Interviewer: The target is a Tlp homolog from Oceanirhabdus, possibly just one domain of the protein.

Target sequence: MKSTKDHRTNNVDTIEYKVEKTLENFHETEEMIKKTNDEEMKSALEAKNDRRIETLNNVKKEIIEEAMAQQNEYK

Starting antibody Fv: VH: EVQLQQSGAELVKPGASVKLSCKASGYTFLLSYMHWVKQRPGRGLEWIGRILPLSGTTKYNEKFKSKATLTVDKPSSTAYMQLSSLTSEDSAVYYCARNGGSAKEAFAYWGQGTTLTVSS VL: QAVVTQESALTTSPGETVTLTCRSSTGAVTEANYANWVQEKPDHLFTGLIGGTSIRFPGVPARFSGSLIGNKAALTITGAQTEDEAIYFCALRYRSVWVFGGGTKLTVL

Predicted starting complex, target first:
Amino acid sequence: MKSTKDHRTNNVDTIEYKVEKTLENFHETEEMIKKTNDEEMKSALEAKNDRRIETLNNVKKEIIEEAMAQQNEYK
Amino acid sequence: EVQLQQSGAELVKPGASVKLSCKASGYTFLLSYMHWVKQRPGRGLEWIGRILPLSGTTKYNEKFKSKATLTVDKPSSTAYMQLSSLTSEDSAVYYCARNGGSAKEAFAYWGQGTTLTVSS
Amino acid sequence: QAVVTQESALTTSPGETVTLTCRSSTGAVTEANYANWVQEKPDHLFTGLIGGTSIRFPGVPARFSGSLIGNKAALTITGAQTEDEAIYFCALRYRSVWVFGGGTKLTVL
Repeated sequence: MKSTKDHRTNNVDTIEYKVEKTLENFHETEEMIKKTNDEEMKSALEAKNDRRIETLNNVKKEIIEEAMAQQNEYK
Repeated sequence: EVQLQQSGAELVKPGASVKLSCKASGYTFLLSYMHWVKQRPGRGLEWIGRILPLSGTTKYNEKFKSKATLTVDKPSSTAYMQLSSLTSEDSAVYYCARNGGSAKEAFAYWGQGTTLTVSS
Repeated sequence: QAVVTQESALTTSPGETVTLTCRSSTGAVTEANYANWVQEKPDHLFTGLIGGTSIRFPGVPARFSGSLIGNKAALTITGAQTEDEAIYFCALRYRSVWVFGGGTKLTVL
């Protein structure tokens, strides 16, 4: 069986993957925004990127919460 | 147009600390990883670590984890690397480098380098 | 600790095709290693060329291409030019840590 420590390591790796994927999607969307002349499409793409910025701002909090959960498991 | 402007050369004594800077302009400073790289003559390049400026989250090469501290100042779009407990082994040229559109494109844009000399 | 190995030096001529390689001590280089290629010219002038194995950065001439060949990452210069004389570094990612190769000095005669 995997130890509780192994599960916490996998969670940190998952958070990092989420960050990298979110950044990739952000930059791809920025390129689409530059190329579109359709104002409704542009606004929708900008809204997606606003949500991605919020996700990235919360990533530090998620890492701290996982580290504290891991600490409690070593009682 | 991405530009990375690094601080000037430093001459410091062993045991001191130094803070090197990298000012970014022309693009999404907050949303691109900033990497730091060490170059010693004849020894190639060593990756020190990287920071995501928006969240301040970092990753370090284990070799540098007790040596280097990466930070940013968001209003000035400036990344910093503090090197502590300096020895002659820390004498090198240090670069900031910024990723392109994804984590796969880590070393797209480079600063001009900052020469650090640690000498008694 | 992974070691990334490159040819120490290669010589080519203008118009020739030359391929630089990047080997990993841990096994075959794959797309998951996100191979990057970087050019260094005098004096400490670094320019990114390729990331993610084959993604050419904006402004990089089309003669530079990246691929995987025989368990290694490869940088191919199709039709080398005299200004391509430089040192070329590869970097491979292992999980979230990057390791640079020792660099290849390319001479164009």

Numbering runs sequentially along each chain. What is the site like?

Designer: It is helical, with an acidic stretch, D13, E16, E20 and E24, beside a largely hydrophobic patch around L23, F26, L56 and I63. Every structure here is computed, and each verdict on binding comes from a predicted score, with nothing measured.

Interviewer: How does the starting antibody sit there?

Designer: Heavy-chain L31, Y33, L52, L54 and T57 cover the patch, while S102 and A103 rest against target E24 and E20. Heavy-chain R50 and light-chain R93 and R95 form salt bridges with target E16, E20 and D13, respectively.

Interviewer: The first step is heavy-chain S55L, in CDR-H2. What happens?

Designer: Predicted affinity rises sharply, making this the current lead. Serine only grazes target L56, V59 and K60. Leucine nestles against L56 and K60 and makes a backbone hydrogen bond to K60. Heavy-chain L54 loses target N57, and T57 loses K60, but covering L56 and the lysine's hydrocarbon stem probably outweighs that.

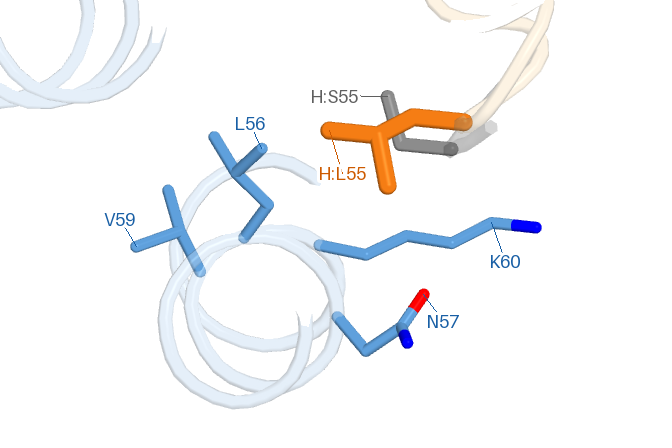
Heavy-chain S55L beside target L56, N57, V59 and K60, with the old side chain gray, the new one orange and target residues blue. Each close-up shows one of several predicted models, with close polar atoms joined by dashes; the description keeps to bonds found in a majority of the models.

Interviewer: And heavy-chain T57D, in the same loop?

Designer: It is predicted to be harmless but no help, so the lead stays. Aspartate meets target I63 as threonine does. A salt bridge from heavy-chain K59 to target E16 disappears, apparently at little cost.

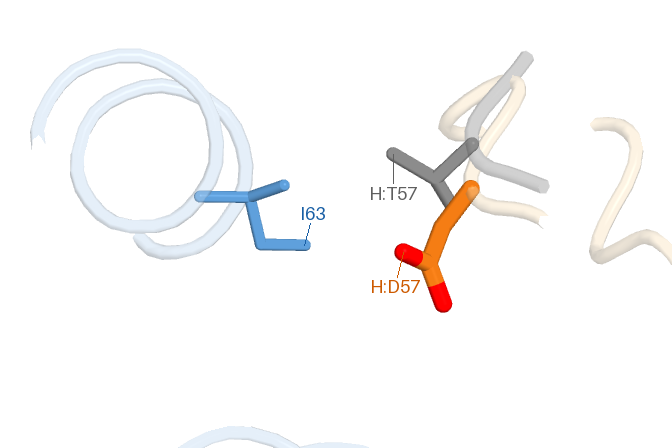
Heavy-chain T57D beside target I63.

Interviewer: What about heavy-chain L31P, Y33W and R50W with light-chain S96L?

Designer: That set is predicted to bind worse and is dropped. In CDR-H1, proline keeps target F26 and H27 but loses L23, while W33 retains E20 and L23. Both heavy-chain R50 and K59 lose their salt bridges to E16. Light-chain L96, in CDR-L3, trades a hydrogen bond to E16 for contact with D13, E16 and Y17. Leaving that acid without polar partners may hurt, though no mutation is isolated.

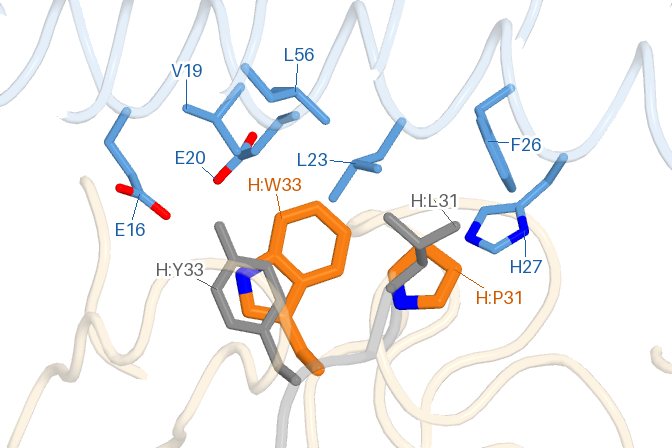
Heavy-chain L31P and Y33W near target E16, E20, L23, F26 and H27.

Interviewer: Next come heavy-chain L31F, L55D and S102G with light-chain S96F.

Designer: Predicted affinity is about level, and the lead is unchanged. Heavy-chain F31 adds target I53, and light-chain F96 spreads over D13, E16, Y17 and E20 in place of its hydrogen bond. Meanwhile, heavy-chain D55 loses L56 and the backbone bond to K60, G102 releases E24, and K59 loses E16. Gains and losses may cancel.

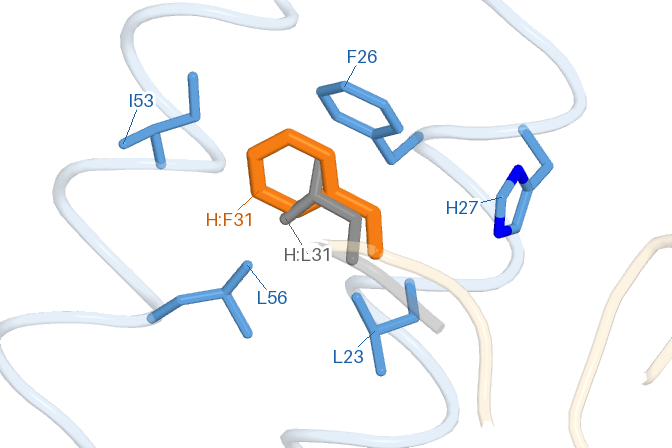
Heavy-chain L31F among target L23, F26, H27, I53 and L56.

Interviewer: How do heavy-chain L52E, L55Q and K59E fare with light-chain S96Y?

Designer: They make a far poorer predicted binder and are discarded. The complex cannot be placed reliably, so I can only reason from the old contacts. Heavy-chain leucines covering target L23 and L56 turn polar, and the lysine paired with E16 becomes an acid that could repel it.

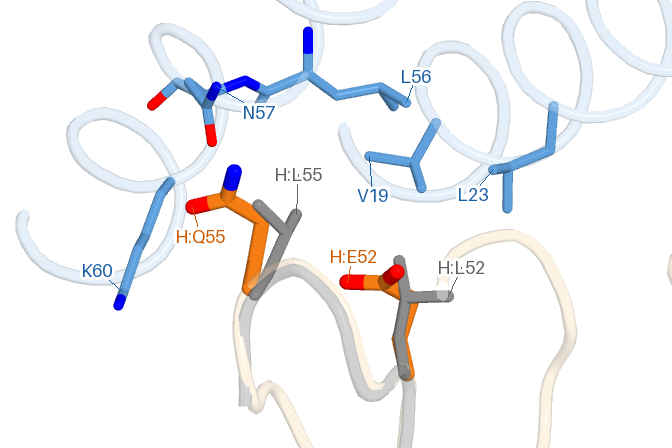
Heavy-chain L55Q and L52E, laid onto the earlier design's pose, near target L23, L56 and K60.

Interviewer: Take heavy-chain L31K, T57R and K59H with light-chain R93Y.

Designer: Predicted affinity falls steeply, with no dependable binding arrangement, so we keep the lead. Charges replace heavy-chain residues facing target L23, F26 and I63. Light-chain R93, which bridges E16 and E20 in the lead, goes too, along with heavy-chain K59, another partner of E16. Any of these could contribute.

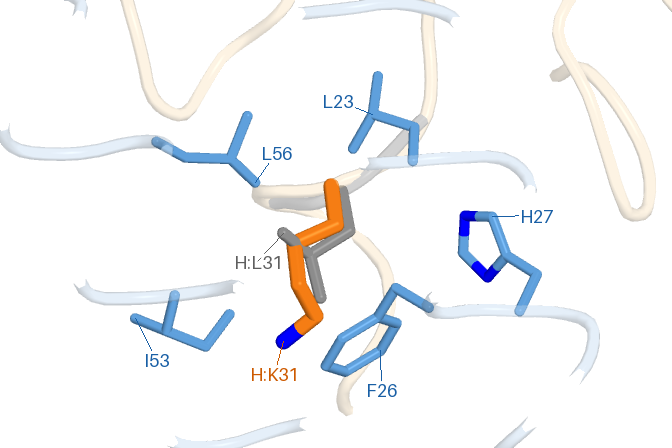
Heavy-chain L31K near target L23, F26, H27 and I53.

Interviewer: What of heavy-chain L31T, L52I and L55W?

Designer: This variant is far inferior by the score and is set aside, its placement uncertain. The original leucines cover target F26, L23 and L56. Threonine is shorter, isoleucine branches nearer the backbone, and tryptophan is much bulkier, so shape may matter as well as hydrophobicity.

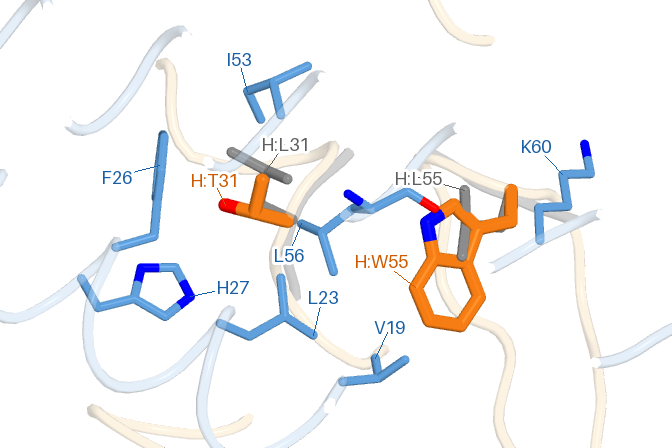
Heavy-chain L55W and L31T near target L23, F26, L56 and K60.

Interviewer: And heavy-chain Y33M alone?

Designer: It is predicted to be harmful, so tyrosine stays. The ring lies against target E20 and L23, whereas methionine merely brushes L23. A broad, rigid side chain seems better suited to spanning the boundary between the acidic and hydrophobic surfaces.

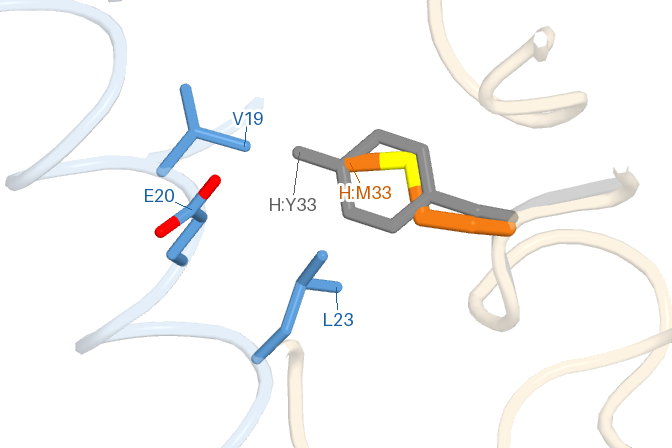
Heavy-chain Y33M beside target V19, E20 and L23.

Interviewer: Now heavy-chain L31K, Y33T and G101H with light-chain R93S.

Designer: The combination is predicted to bind much worse and is not kept. No trustworthy pose emerges. It removes heavy-chain L31 and Y33 from around target L23, and light-chain R93 from E16 and E20. Histidine also adds bulk in CDR-H3, where glycine skims E24 and H27. I cannot separate those effects.

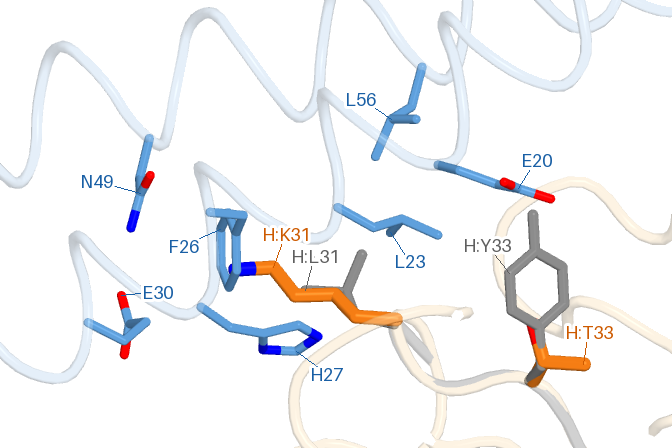
Heavy-chain L31K and Y33T, laid onto the earlier design's pose, near target E20, L23, F26 and H27.

Interviewer: What follows from heavy-chain Y27G, L31F, Y33L and L52N?

Designer: A large fall in predicted affinity, an unresolved complex and no change of lead. Heavy-chain Y33 and L52 both cover target L23, so losing the ring and introducing a polar amide could expose it. Heavy-chain Y27 has no stable contact but may support CDR-H1. F31 was tolerated in different company earlier.

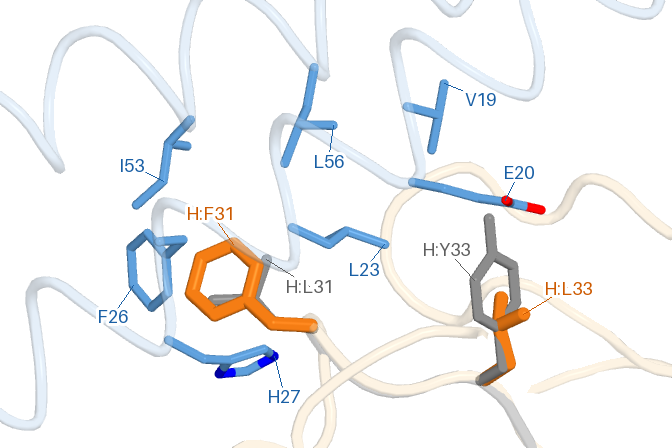
Heavy-chain L31F and Y33L, laid onto the earlier design's pose, near target E20, L23, F26 and I53.

Interviewer: Consider heavy-chain Y27W with light-chain R93P and R95Y.

Designer: That is a much poorer predicted binder, so it goes no further. Its docking is uncertain, but the light-chain arginines it removes pair with target D13, E16 and E20. Neither replacement supplies charge, and proline may distort CDR-L3. The part played by heavy-chain W27 is unclear.

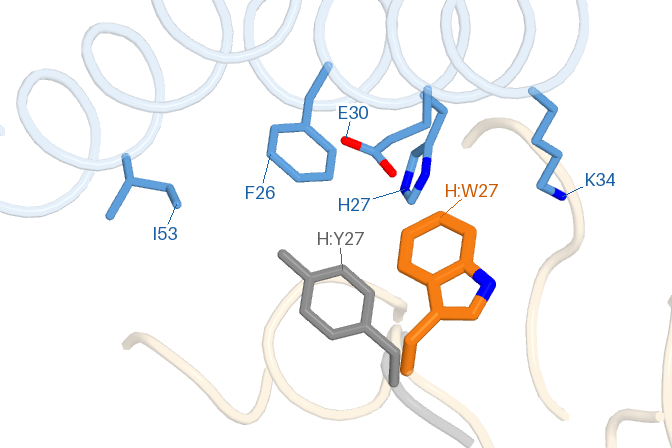
Heavy-chain Y27W near target F26, H27, E30 and K34.

Interviewer: How about heavy-chain K59R?

Designer: Predicted affinity is essentially unchanged, and the lead keeps lysine. Arginine preserves the salt bridge to target E16 and lies more closely against it. Either positive side chain seems adequate here.

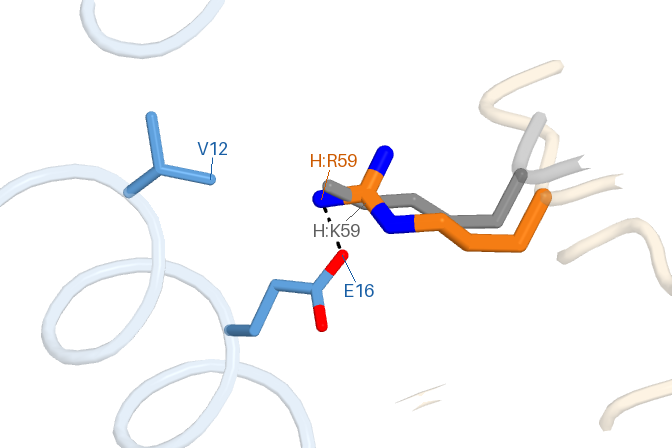
Heavy-chain K59R beside target V12 and E16.

Interviewer: Then heavy-chain Y33S and L55V with light-chain R95Q?

Designer: By the score they are greatly inferior, and none is retained. Without a credible pose, the explanation is tentative. Serine and valine offer less reach toward target L23 and L56, and glutamine cannot replace the salt bridge to D13.

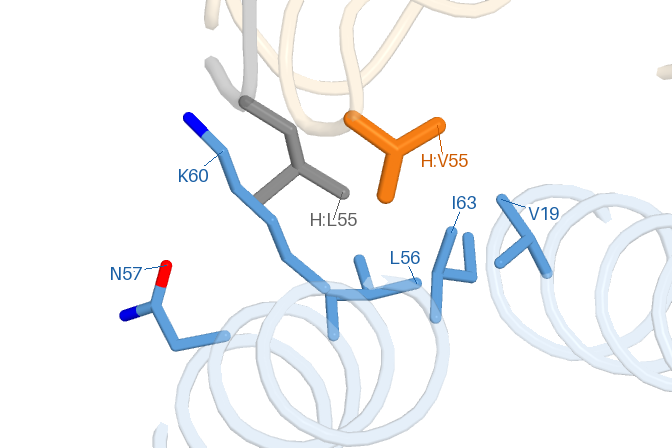
Heavy-chain L55V near target V19, L56, K60 and I63.

Interviewer: What does heavy-chain L55D do by itself?

Designer: It is predicted to be very harmful, so leucine remains. The model finds no convincing pose. Aspartate might seem a partner for target K60, but it gives up leucine's nonpolar cover of L56. The same mutation was tolerated alongside heavy-chain L31F and S102G and light-chain S96F, which suggests that those companions compensated.

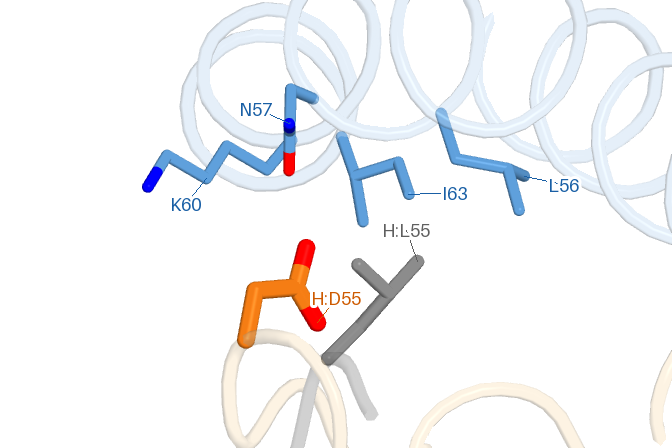
Heavy-chain L55D near target L56, N57, K60 and I63.

Interviewer: Next, heavy-chain L31H and S32Y with light-chain F57L.

Designer: This is predicted to bind better and becomes the current lead. Heavy-chain H31 exchanges target L23 for I53, keeping F26 and the backbone hydrogen bond to H27. Where S32 hardly reaches H27, tyrosine lies against it and forms a hydrogen bond. Light-chain position 57, in CDR-L2, has no lasting contact either way. The CDR-H1 rings plausibly explain the gain, though neither is tested alone.

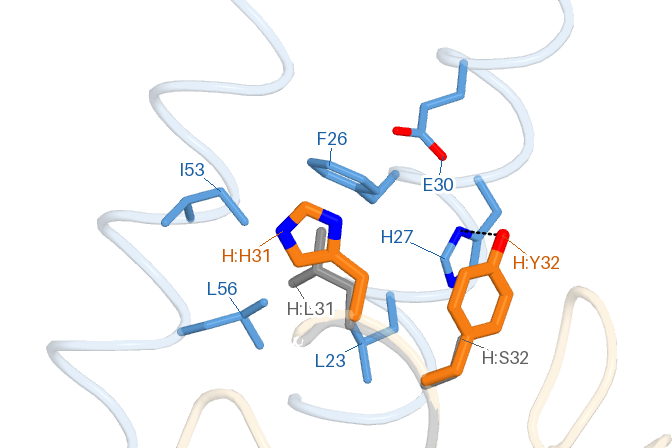
Heavy-chain L31H and S32Y near target L23, F26, H27 and I53.

Interviewer: And heavy-chain G56D on that lead?

Designer: It is neutral for predicted binding and is left out. Glycine has no steady partner, and the CDR-H2 aspartate only glances off target K60. Opposite charges nearby apparently add little without close pairing.

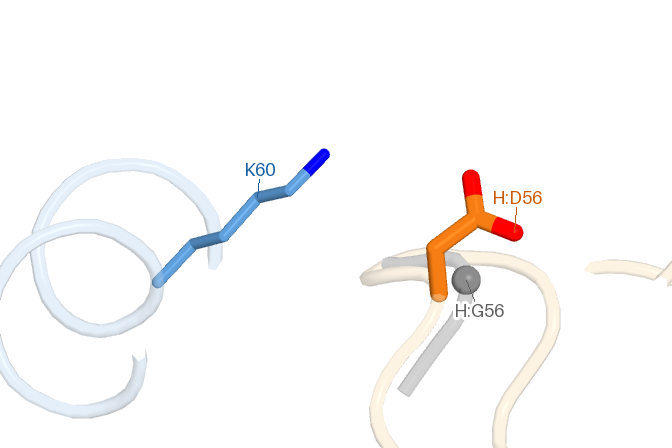
Heavy-chain G56D beside target K60.

Interviewer: What about heavy-chain K59R, N99D, A103Y and A106P?

Designer: Predicted affinity rises, and all are carried forward. In CDR-H3, alanine 103 meets only target E20, while tyrosine stretches across Y17, E20, K21 and E24. K59, by now only skimming V12 and E16, gives way to an arginine bridging D13 and E16. Heavy-chain R50 gains a salt bridge to E20 and S102 a hydrogen bond to E24, although Y32 loses its bond to H27. D99 and P106 have no consistent target contact. The broader coverage probably helps, but credit belongs to the set, especially as K59R alone was neutral earlier.

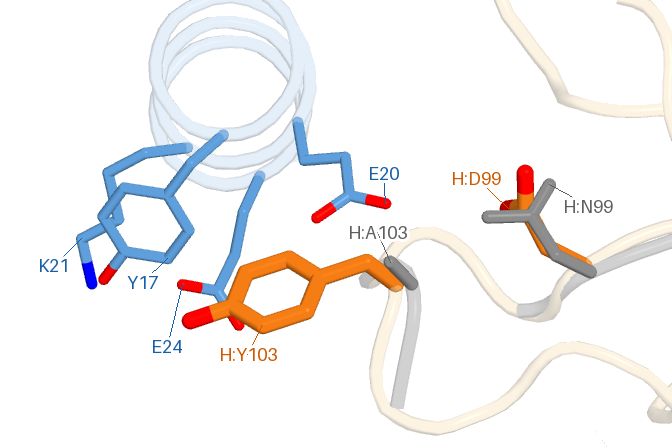
Heavy-chain A103Y and N99D, with target Y17, E20, K21 and E24.

Interviewer: Which design is best overall?

Designer: That one, which is predicted to bind far better than the start and has a confidently modelled interface. It carries heavy-chain L31H, S32Y, S55L, K59R, N99D, A103Y and A106P, plus light-chain F57L.

Final sequences: VH: EVQLQQSGAELVKPGASVKLSCKASGYTFLHYYMHWVKQRPGRGLEWIGRILPLLGTTRYNEKFKSKATLTVDKPSSTAYMQLSSLTSEDSAVYYCARDGGSYKEPFAYWGQGTTLTVSS VL: QAVVTQESALTTSPGETVTLTCRSSTGAVTEANYANWVQEKPDHLFTGLIGGTSIRLPGVPARFSGSLIGNKAALTITGAQTEDEAIYFCALRYRSVWVFGGGTKLTVL

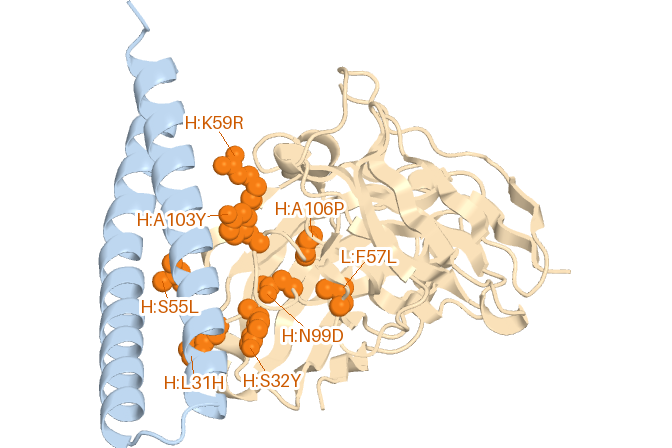
The whole final complex, with the target pale blue, the binder pale orange and side chains that differ from the start as orange spheres.

Interviewer: So what does this target want from a binder?

Designer: The predictions favor close-fitting cover of the hydrophobic patch. The clearest evidence is for heavy-chain L55, which ends up against target V19 and K60, and Y33, spanning E20 and L23. Heavy-chain L52 and L54 cover L23 and L56. Rings at heavy-chain 31, 32 and 103 appear to suit F26, H27 and the surface from Y17 to E24, though their support comes from combinations.

Along the acidic stretch, the predictions favor positive partners: heavy-chain R50 and R59 and light-chain R93 and R95 for D13, E16 and E20, and heavy-chain K104 for E24. Light-chain S96 and heavy-chain S102 add hydrogen bonds. Heavy-chain 56 and 57 tolerate aspartate without benefit. The predictions argue against replacing heavy-chain Y33 with smaller side chains, introducing an uncompensated acid at heavy-chain 55, and using combinations that disrupt the leucine cover or strip arginines from the acidic stretch.